Substitutions in a minibinder against a PadR regulator domain

The target is a PadR-type transcription regulator N-terminal domain-containing protein from Bacillota, and the binder is a helical miniprotein of 93 residues.

Target sequence: MPREQFQNLTEPMYYILISLIEERCGVDIMASVEEISKGRVKVGPGTLYALLGRFEKEGIIRETEVVGRKRSYIITNKGLEILKDEYNRLILLVEDGKSFLGGYNNGIGK

Starting design: GLMTAEEIIEAVLERLREELPGVDVEKYRESLFMLFVMFELPPEEAEELFEKHLGGDISEEALEKYRERFEEDDEELENFLFEKMSEYIRANQ

In silico complex, binder last:
């Protein structure tokens, strides 16, 4: 069995953590991810709740308030560090690729 | 306190396996999560979600009554999800 450590963020993880820079409940996170990504990323509730559980166990987010069944979350300082590291990693990837791909339109390919 | 979304959904899936032998209930896991989250949505959005994923209509008034009943009662929520998913599966077999 693999002994997996948290490494690079998947695209849904990245947007979920960005959305949790402000306090949000589950359905607001889904809406925020779709809005921030301009429709490119949609997270289903099963995936969302699984990721929220993992993030909470690893101290990446914390629960802020529970009203009935509605649970709200916010990113922790540990989570912000992970998010910033991923942001910087992506910047490096873009910079490394620029001299080879700089003549192409972003996302269009031609 | 109250059970998590994952605990409720797992309990419902277990009941579905027992009551509907031969059905691959795992394929309905995401639909159950959709049913669960509709109670976190504004009523208009919850109506759309229900119709989209379960093919039926549910009034705003009924959704509010269900929300009130389920807020503090895991058993009632589990029973609701089980009943609605059973109806859907049987209608679509």
């Amino acid at each position: 069995m693999p002994r997996e450590q948290f490494q690079n963020l998947t695209e849904p993880m990245y947007y979920i953590l960005i959305s949790l820079i402000e306090e949000r409940c589950g359905v607001d996170i889904m809406a925020s991810v779709e809005e921030i990504s301009k429709g490119r990323v949609k997270v289903g509730p099963g995936t969302l709740y699984a990721l929220l559980g993992r993030f909470e166990k690893e101290g990446i987010i914390r629960e802020t308030e529970v009203v009935g069944r509605k649970r709200s979350y916010i990113i922790t300082n540990k989570g912000l560090e992970i998010l910033k590291d991923e942001y910087n990693r992506l910047i490096l990837l873009v910079e490394d690729g620029k001299s080879f791909l700089g003549g192409y339109n972003n996302g269009i390919g031609k | 306190g109250l059970m998590t979304a994952e605990e409720i959904i797992e309990a419902v899936l277990e009941r579905l396996r027992e009551e509907l032998p031969g059905v691959d209930v795992e394929k309905y896991r995401e639909s159950l999560f959709m049913l669960f989250v509709m109670f976190e949505l504004p009523p208009e959005e919850a109506e759309e979600l229900f119709e989209k994923h379960l093919g039926g209509d549910i009034s705003e008034e009924a959704l509010e009554k269900y929300r009130e009943r389920f807020e503090e009662d895991d058993e009632e929520l589990e029973n609701f999800l089980f009943e609605k998913m059973s109806e859907y599966i049987r209608a679509n077999q």

Every structure and binding outcome here is computed, and none is measured. The starting design has no reliably predicted position on the target. Substitutions are always in the binder, and each mutant is built on and compared with the working design, the best so far.

Is Glu40Tyr+Leu41Phe predicted to gain or lose affinity? Glu40 ends helix 2 and Leu41 follows in a loop, neither with contacts that can be assigned.

Result: It loses predicted affinity. The aromatic pair leaves the binder unplaced, so no contacts explain the loss.

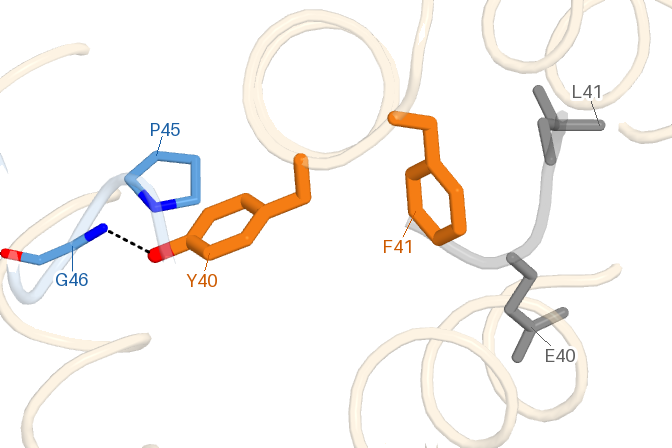
Glu40Tyr+Leu41Phe near target Pro45 and Gly46, with the old binder laid onto the new pose; in close-ups, old side chains are gray, new ones orange and target residues blue. Dashes in these pictures mark polar contacts in a single prediction; a bond that most other predictions lack is treated as absent in the text.

Does Val37Met hurt modelled binding? Val37 lies in helix 2 of the still unplaced binder.

Result: No, it helps, and this becomes the working design. The binder now settles with Met37 against target Val27, Met30, Pro45 and Tyr49. A long, flexible side chain probably reaches into this hydrophobic patch where valine falls short.

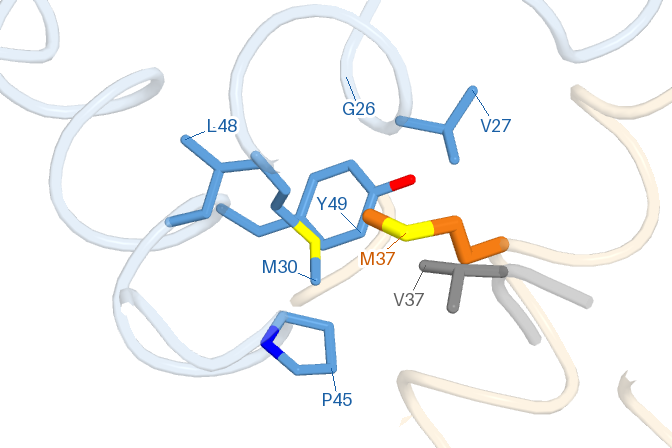
Val37Met with target Val27, Met30, Pro45 and Tyr49.

Would you expect Phe33Ile+Leu77Ile to loosen the binder's hold? Phe33, in helix 2, rests on target Pro45, Gly46 and Tyr49. Leu77, in helix 5, meets target Arg69.

Result: Yes, the predicted hold loosens greatly, and the binding position becomes uncertain. Isoleucine branches next to the backbone and may fit poorly, but the two effects cannot be separated.

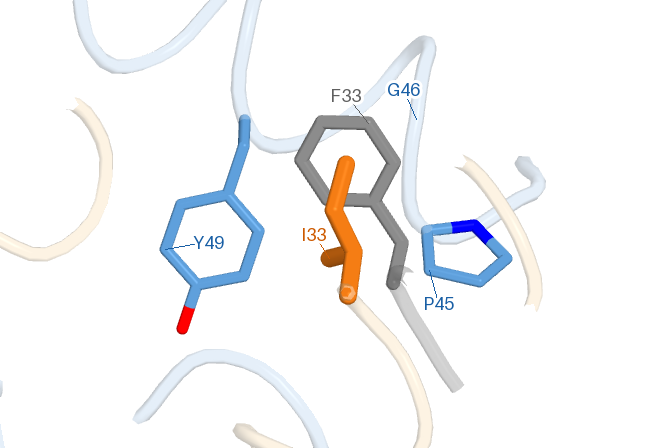
Phe33Ile with target Pro45, Gly46 and Tyr49.

Does Leu2Asn+Glu71Ala gain or lose predicted affinity? Leu2, in the opening loop, touches target Arg69, and Glu71, in helix 4, touches target Gly68.

Result: Neither; predicted affinity is about the same. Asn2 only grazes target Arg71, and Ala71 grazes target Gly68 and Arg69, while binder Phe39 picks up that Arg69. The original side chains appear dispensable.

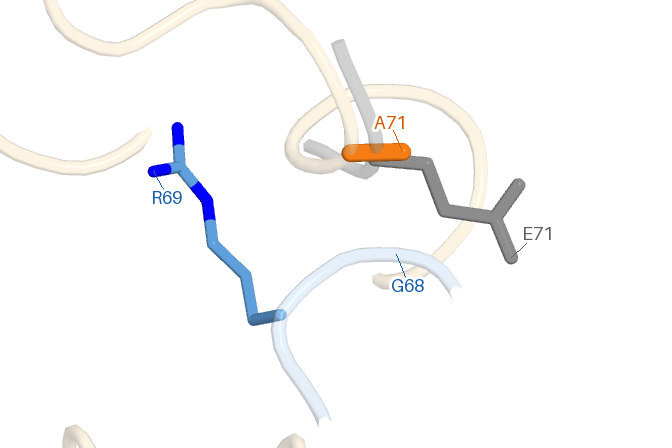
Glu71Ala with target Gly68 and Arg69.

Does Met37Ile+Leu77Gln hurt computed binding? Met37 occupies the hydrophobic patch, and Leu77 lies against target Arg69.

Result: Yes, it hurts, and no dependable placement remains. Isoleucine may lack methionine's reach, as valine seemed to, though polar Gln77 could contribute.

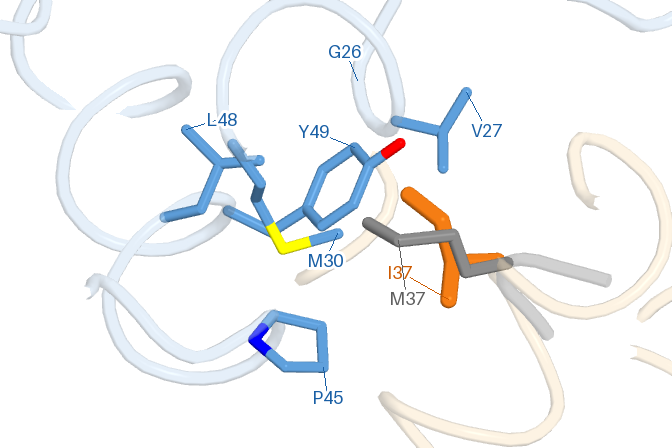
Met37Ile with target Val27, Met30, Pro45 and Tyr49.

Would you expect Glu6Tyr+Phe33Met to loosen the hold? Glu6, in helix 1, touches target Ala50, and Phe33 covers target Pro45, Gly46 and Tyr49.

Result: Yes, the modelled hold is much looser, with no settled position. Either the added ring at 6 or the reshaped side chain at 33 could disturb the fit against this target helix.

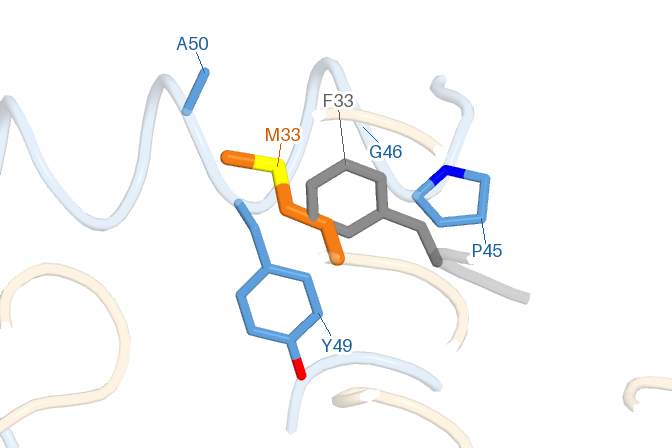
Phe33Met with target Pro45, Gly46, Tyr49 and Ala50.

Is Glu6Tyr+Leu77Val predicted to gain or lose affinity? The original residues touch target Ala50 and Arg69, respectively.

Result: It loses predicted affinity and cannot be placed reliably. The drop is smaller than when Tyr6 came with Met33, suggesting that Met33 carried a cost of its own.

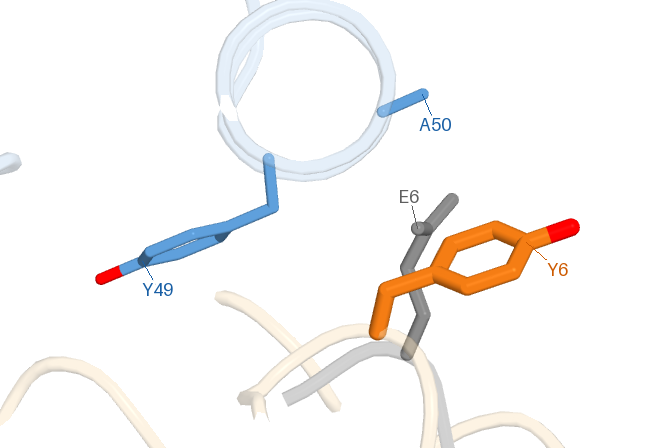
Glu6Tyr with target Tyr49 and Ala50.

Does Leu77Val alone hurt modelled binding? It shortens the side chain lying against target Arg69.

Result: No, modelled binding is essentially unchanged. Val77 still reaches that arginine, and binder Phe36 joins it. This points to Glu6Tyr as the problem in the previous pair, perhaps through its bulk or the loss of charge.

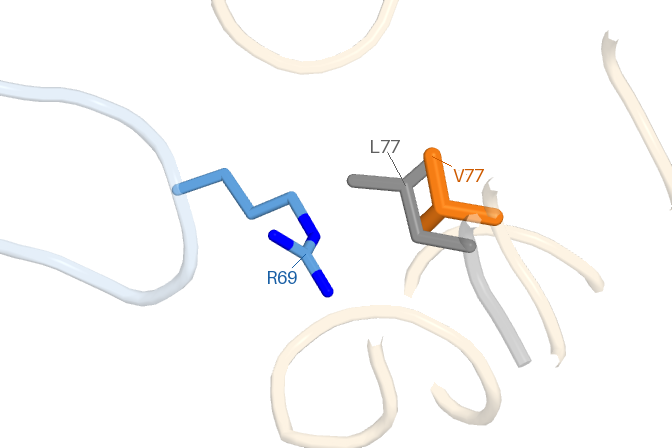
Leu77Val with target Arg69.

Would you expect Glu30Met+Phe33Trp to loosen the hold? Glu30, in helix 2, hydrogen-bonds to the backbone of target Gly46, beside Phe33's contacts with target Pro45, Gly46 and Tyr49.

Result: Yes, the predicted hold loosens sharply, and the binder loses its defined position. Methionine cannot replace glutamate's hydrogen bond, and tryptophan may crowd the surface; either could be responsible.

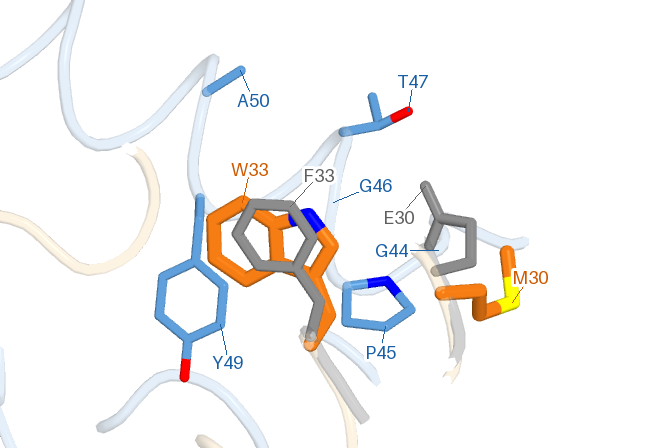
Glu30Met+Phe33Trp laid onto the earlier design's pose, with target Pro45, Gly46, Thr47 and Tyr49.

Does Glu6Phe+Leu41Met gain or lose computed affinity? Glu6 touches target Ala50, and Leu41 touches target Val27.

Result: It loses computed affinity, and its placement is uncertain. This fits the idea that position 6 dislikes aromatic rings, although Met41 may share the blame.

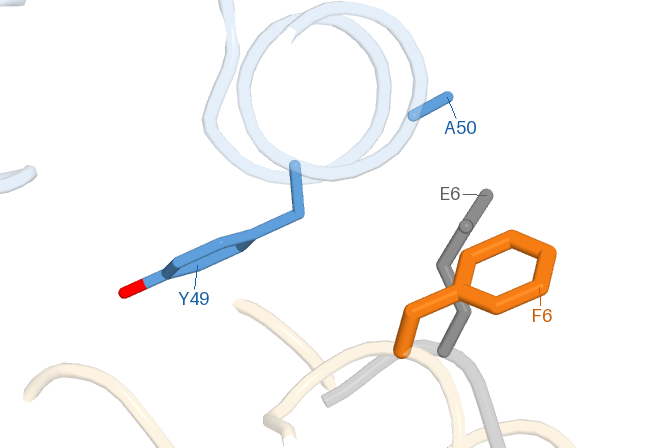
Glu6Phe with target Tyr49 and Ala50.

Does Met37Trp+Glu40Gln hurt predicted binding? Met37 fills the hydrophobic patch. Glu40 hydrogen-bonds to target Tyr49 and the backbone of target Gly26 and Val27, and touches target Lys70.

Result: Yes, it hurts badly, leaving no reliable placement. Tryptophan may be too large for the patch, and glutamine lacks the negative charge that suits backbone NH groups at the start of a helix.

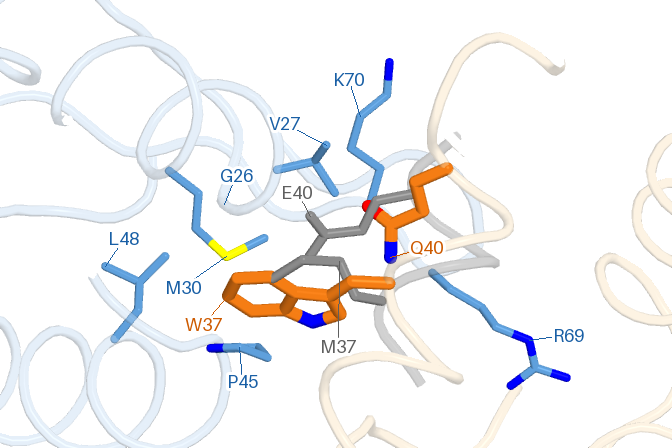
Met37Trp+Glu40Gln with target Gly26, Val27, Met30, Pro45 and Lys70.

Would you expect Thr4Gly+Phe33Gly to loosen the hold? Thr4, in the opening loop, has no lasting target contact, while Phe33 lies on target Pro45, Gly46 and Tyr49.

Result: No, the predicted hold tightens greatly, and both substitutions enter the working design. Gly4 only brushes target Arg71, and Gly33 brushes the ring's former partners. Elsewhere, binder Met3 gains a backbone hydrogen bond to target Arg69, Glu6 reaches target Gly53, and Ile9 meets target Tyr49. Removing the ring may let the helices sit closer, which isoleucine, methionine and tryptophan would not allow, but a more flexible loop could also matter.

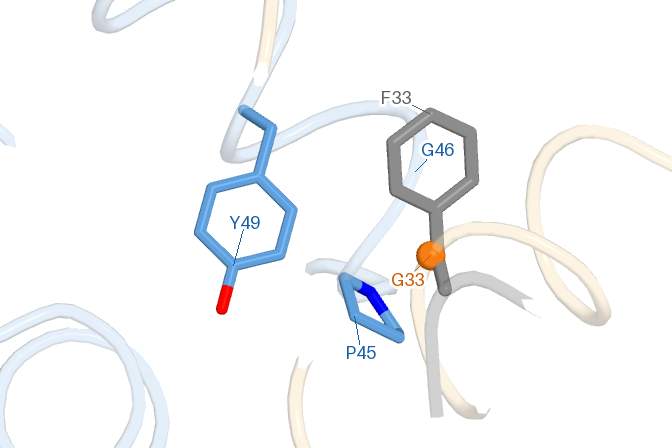
Phe33Gly with target Pro45, Gly46 and Tyr49.

Is Ala5Lys+Glu30Ile predicted to gain or lose affinity? Ala5, in helix 1, touches target Tyr49. Glu30 lies against target Gly44 and Gly46, hydrogen-bonding to the backbone of target Gly46 and Thr47 and to the Thr47 side chain.

Result: It loses much predicted affinity, along with its settled position. Isoleucine cannot make those bonds, and lysine may be too long for the space beside the tyrosine.

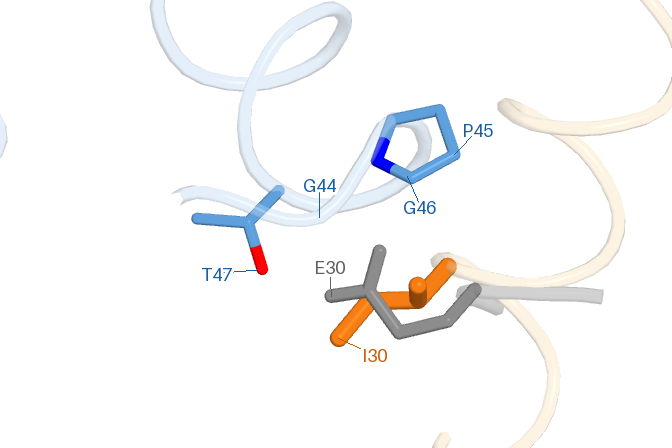
Glu30Ile laid onto the earlier design's pose, with target Gly44, Pro45, Gly46 and Thr47.

Does Leu2Gly hurt modelled binding? Leu2 touches target Arg69 and makes a backbone hydrogen bond to target Arg71.

Result: No, modelled binding is essentially unchanged. Gly2 keeps no regular contact, and binder Met3, Asp73 and Leu77 lose their links to target Arg69. These contacts apparently contribute little.

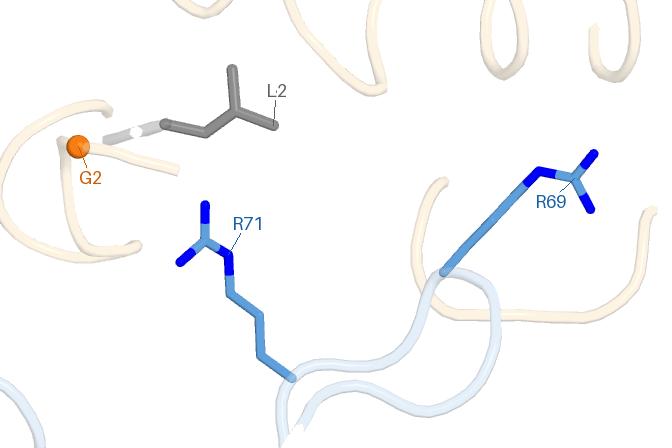
Leu2Gly with target Arg69 and Arg71.

Would you expect Leu2Phe+Gly33Ala to loosen the hold? Leu2 meets target Arg69 and Arg71, while Gly33 skims target Pro45, Gly46 and Tyr49.

Result: Yes, the computed hold loosens. Phe2 makes no lasting contact, Met3 loses its bond to target Arg69, and Ala33 presses on target Pro45 and Tyr49. Leu2Gly shed similar contacts harmlessly, so even a methyl group at 33 may obstruct close approach, though Phe2 is not ruled out.

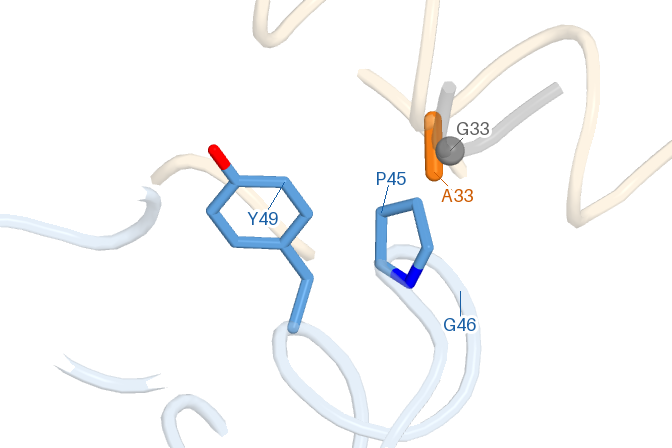
Gly33Ala with target Pro45, Gly46 and Tyr49.

Does Ala5Pro+Leu77Phe gain or lose predicted affinity? Ala5 touches target Tyr49, and Leu77 touches target Arg69.

Result: It gains predicted affinity, and both substitutions join the working design. Pro5 meets target Tyr49 and Arg71, and Phe77 stays on target Arg69, although Met3 loses its bond there. Proline suits a helix's first turn, and an aromatic ring can lie against arginine, so either may help.

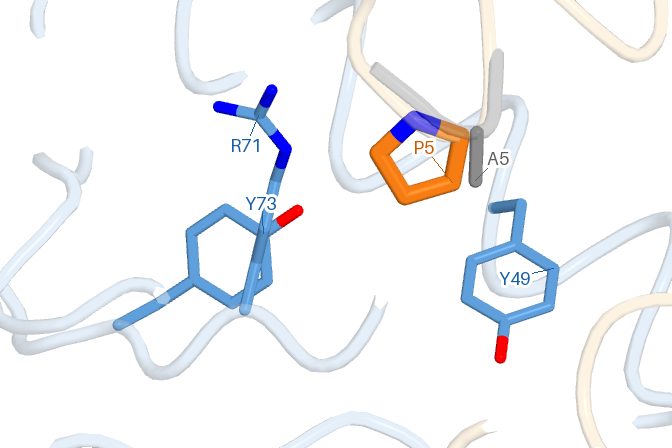
Ala5Pro with target Tyr49, Arg71 and Tyr73.

Does Leu2Asn+Met3Leu hurt computed binding? Both loop residues hydrogen-bond through the backbone to target Arg71, and Leu2 also touches target Arg69.

Result: No, computed binding is about the same. Asn2 loses the Arg69 contact and binder Glu40 now rests on target Gly26. Both backbone bonds survive, probably because they need no particular side chain.

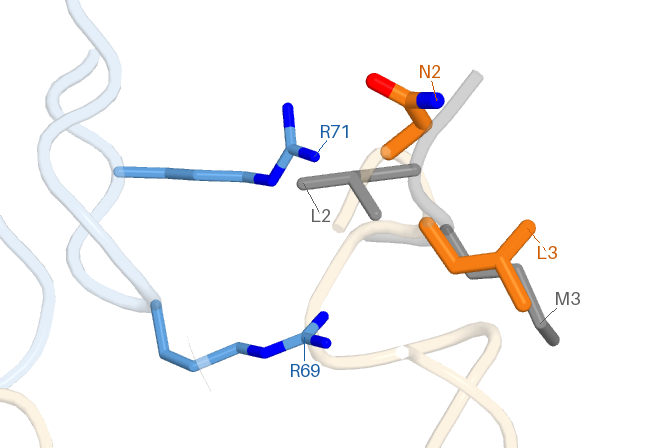
Leu2Asn+Met3Leu with target Arg69 and Arg71.

Would you expect Met3Leu+Ser31Asp to loosen the hold? Met3 has its backbone bond to target Arg71, while Ser31, in helix 2, has no regular target contact.

Result: No, the predicted hold barely changes. Leu3 keeps the bond, binder Phe36 picks up target Arg69, and Asp31 stays off the target, where its charge presumably matters little.

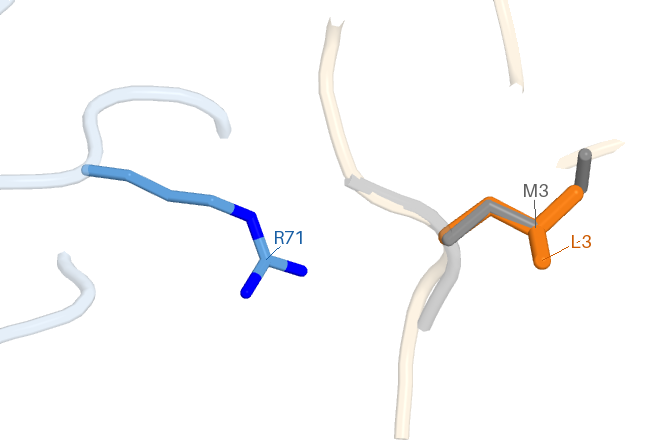
Met3Leu with target Arg71.

Is Leu2Met+Glu30Lys predicted to gain or lose affinity? Leu2 meets target Arg69 and Arg71. Glu30 nestles against target Gly44, Gly46 and Thr47, hydrogen-bonding to the latter two.

Result: It loses a great deal of predicted affinity. Met2 preserves leucine's contacts, but Lys30 only touches target Pro45 and makes none of glutamate's bonds. The charge reversal is the likely cause, since the start of a helix favors a negative hydrogen-bond acceptor.

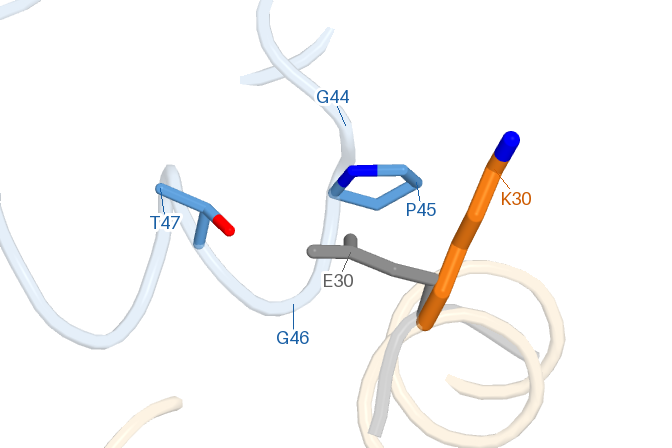
Glu30Lys with target Gly44, Pro45, Gly46 and Thr47.

The best design overall carries Thr4Gly+Ala5Pro+Phe33Gly+Val37Met+Leu77Phe. It is predicted to bind far better than the start, with a confidently modelled interface.

Final design: GLMGPEEIIEAVLERLREELPGVDVEKYRESLGMLFMMFELPPEEAEELFEKHLGGDISEEALEKYRERFEEDDEEFENFLFEKMSEYIRANQ

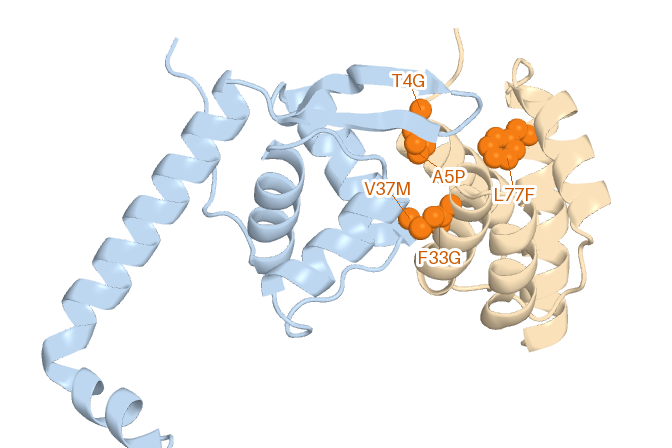
The final complex, with the target pale blue, the binder pale orange and side chains that differ from the start as orange spheres.

What does this target want from a binder? The predictions favor an interface centered on binder helix 2, with flexible, hydrophobic Met37 against target Val27, Met30, Pro45 and Tyr49. Glutamates flank it, Glu30 bonding to target Gly46 and Thr47, and Glu40 to target Gly26, Val27 and Tyr49. Between them, the predictions favor glycine at 33, a gain seen together with Gly4.

In helix 1, the favored design sets compact Pro5 and hydrophobic Ile9 against target Tyr49, while Glu6 forms a salt bridge with target Lys57. Target Arg69 receives binder Phe77 and a salt bridge from Asp74. Binder positions 2, 3, 31 and 71 appear more forgiving.

The predictions argue against aromatic rings at 6, added bulk at 33, branched or oversized residues at 37, and removing the negative charge at 30 or 40. Most of that evidence comes from paired substitutions, and the benefit of methionine at 37 is the only gain isolated on its own.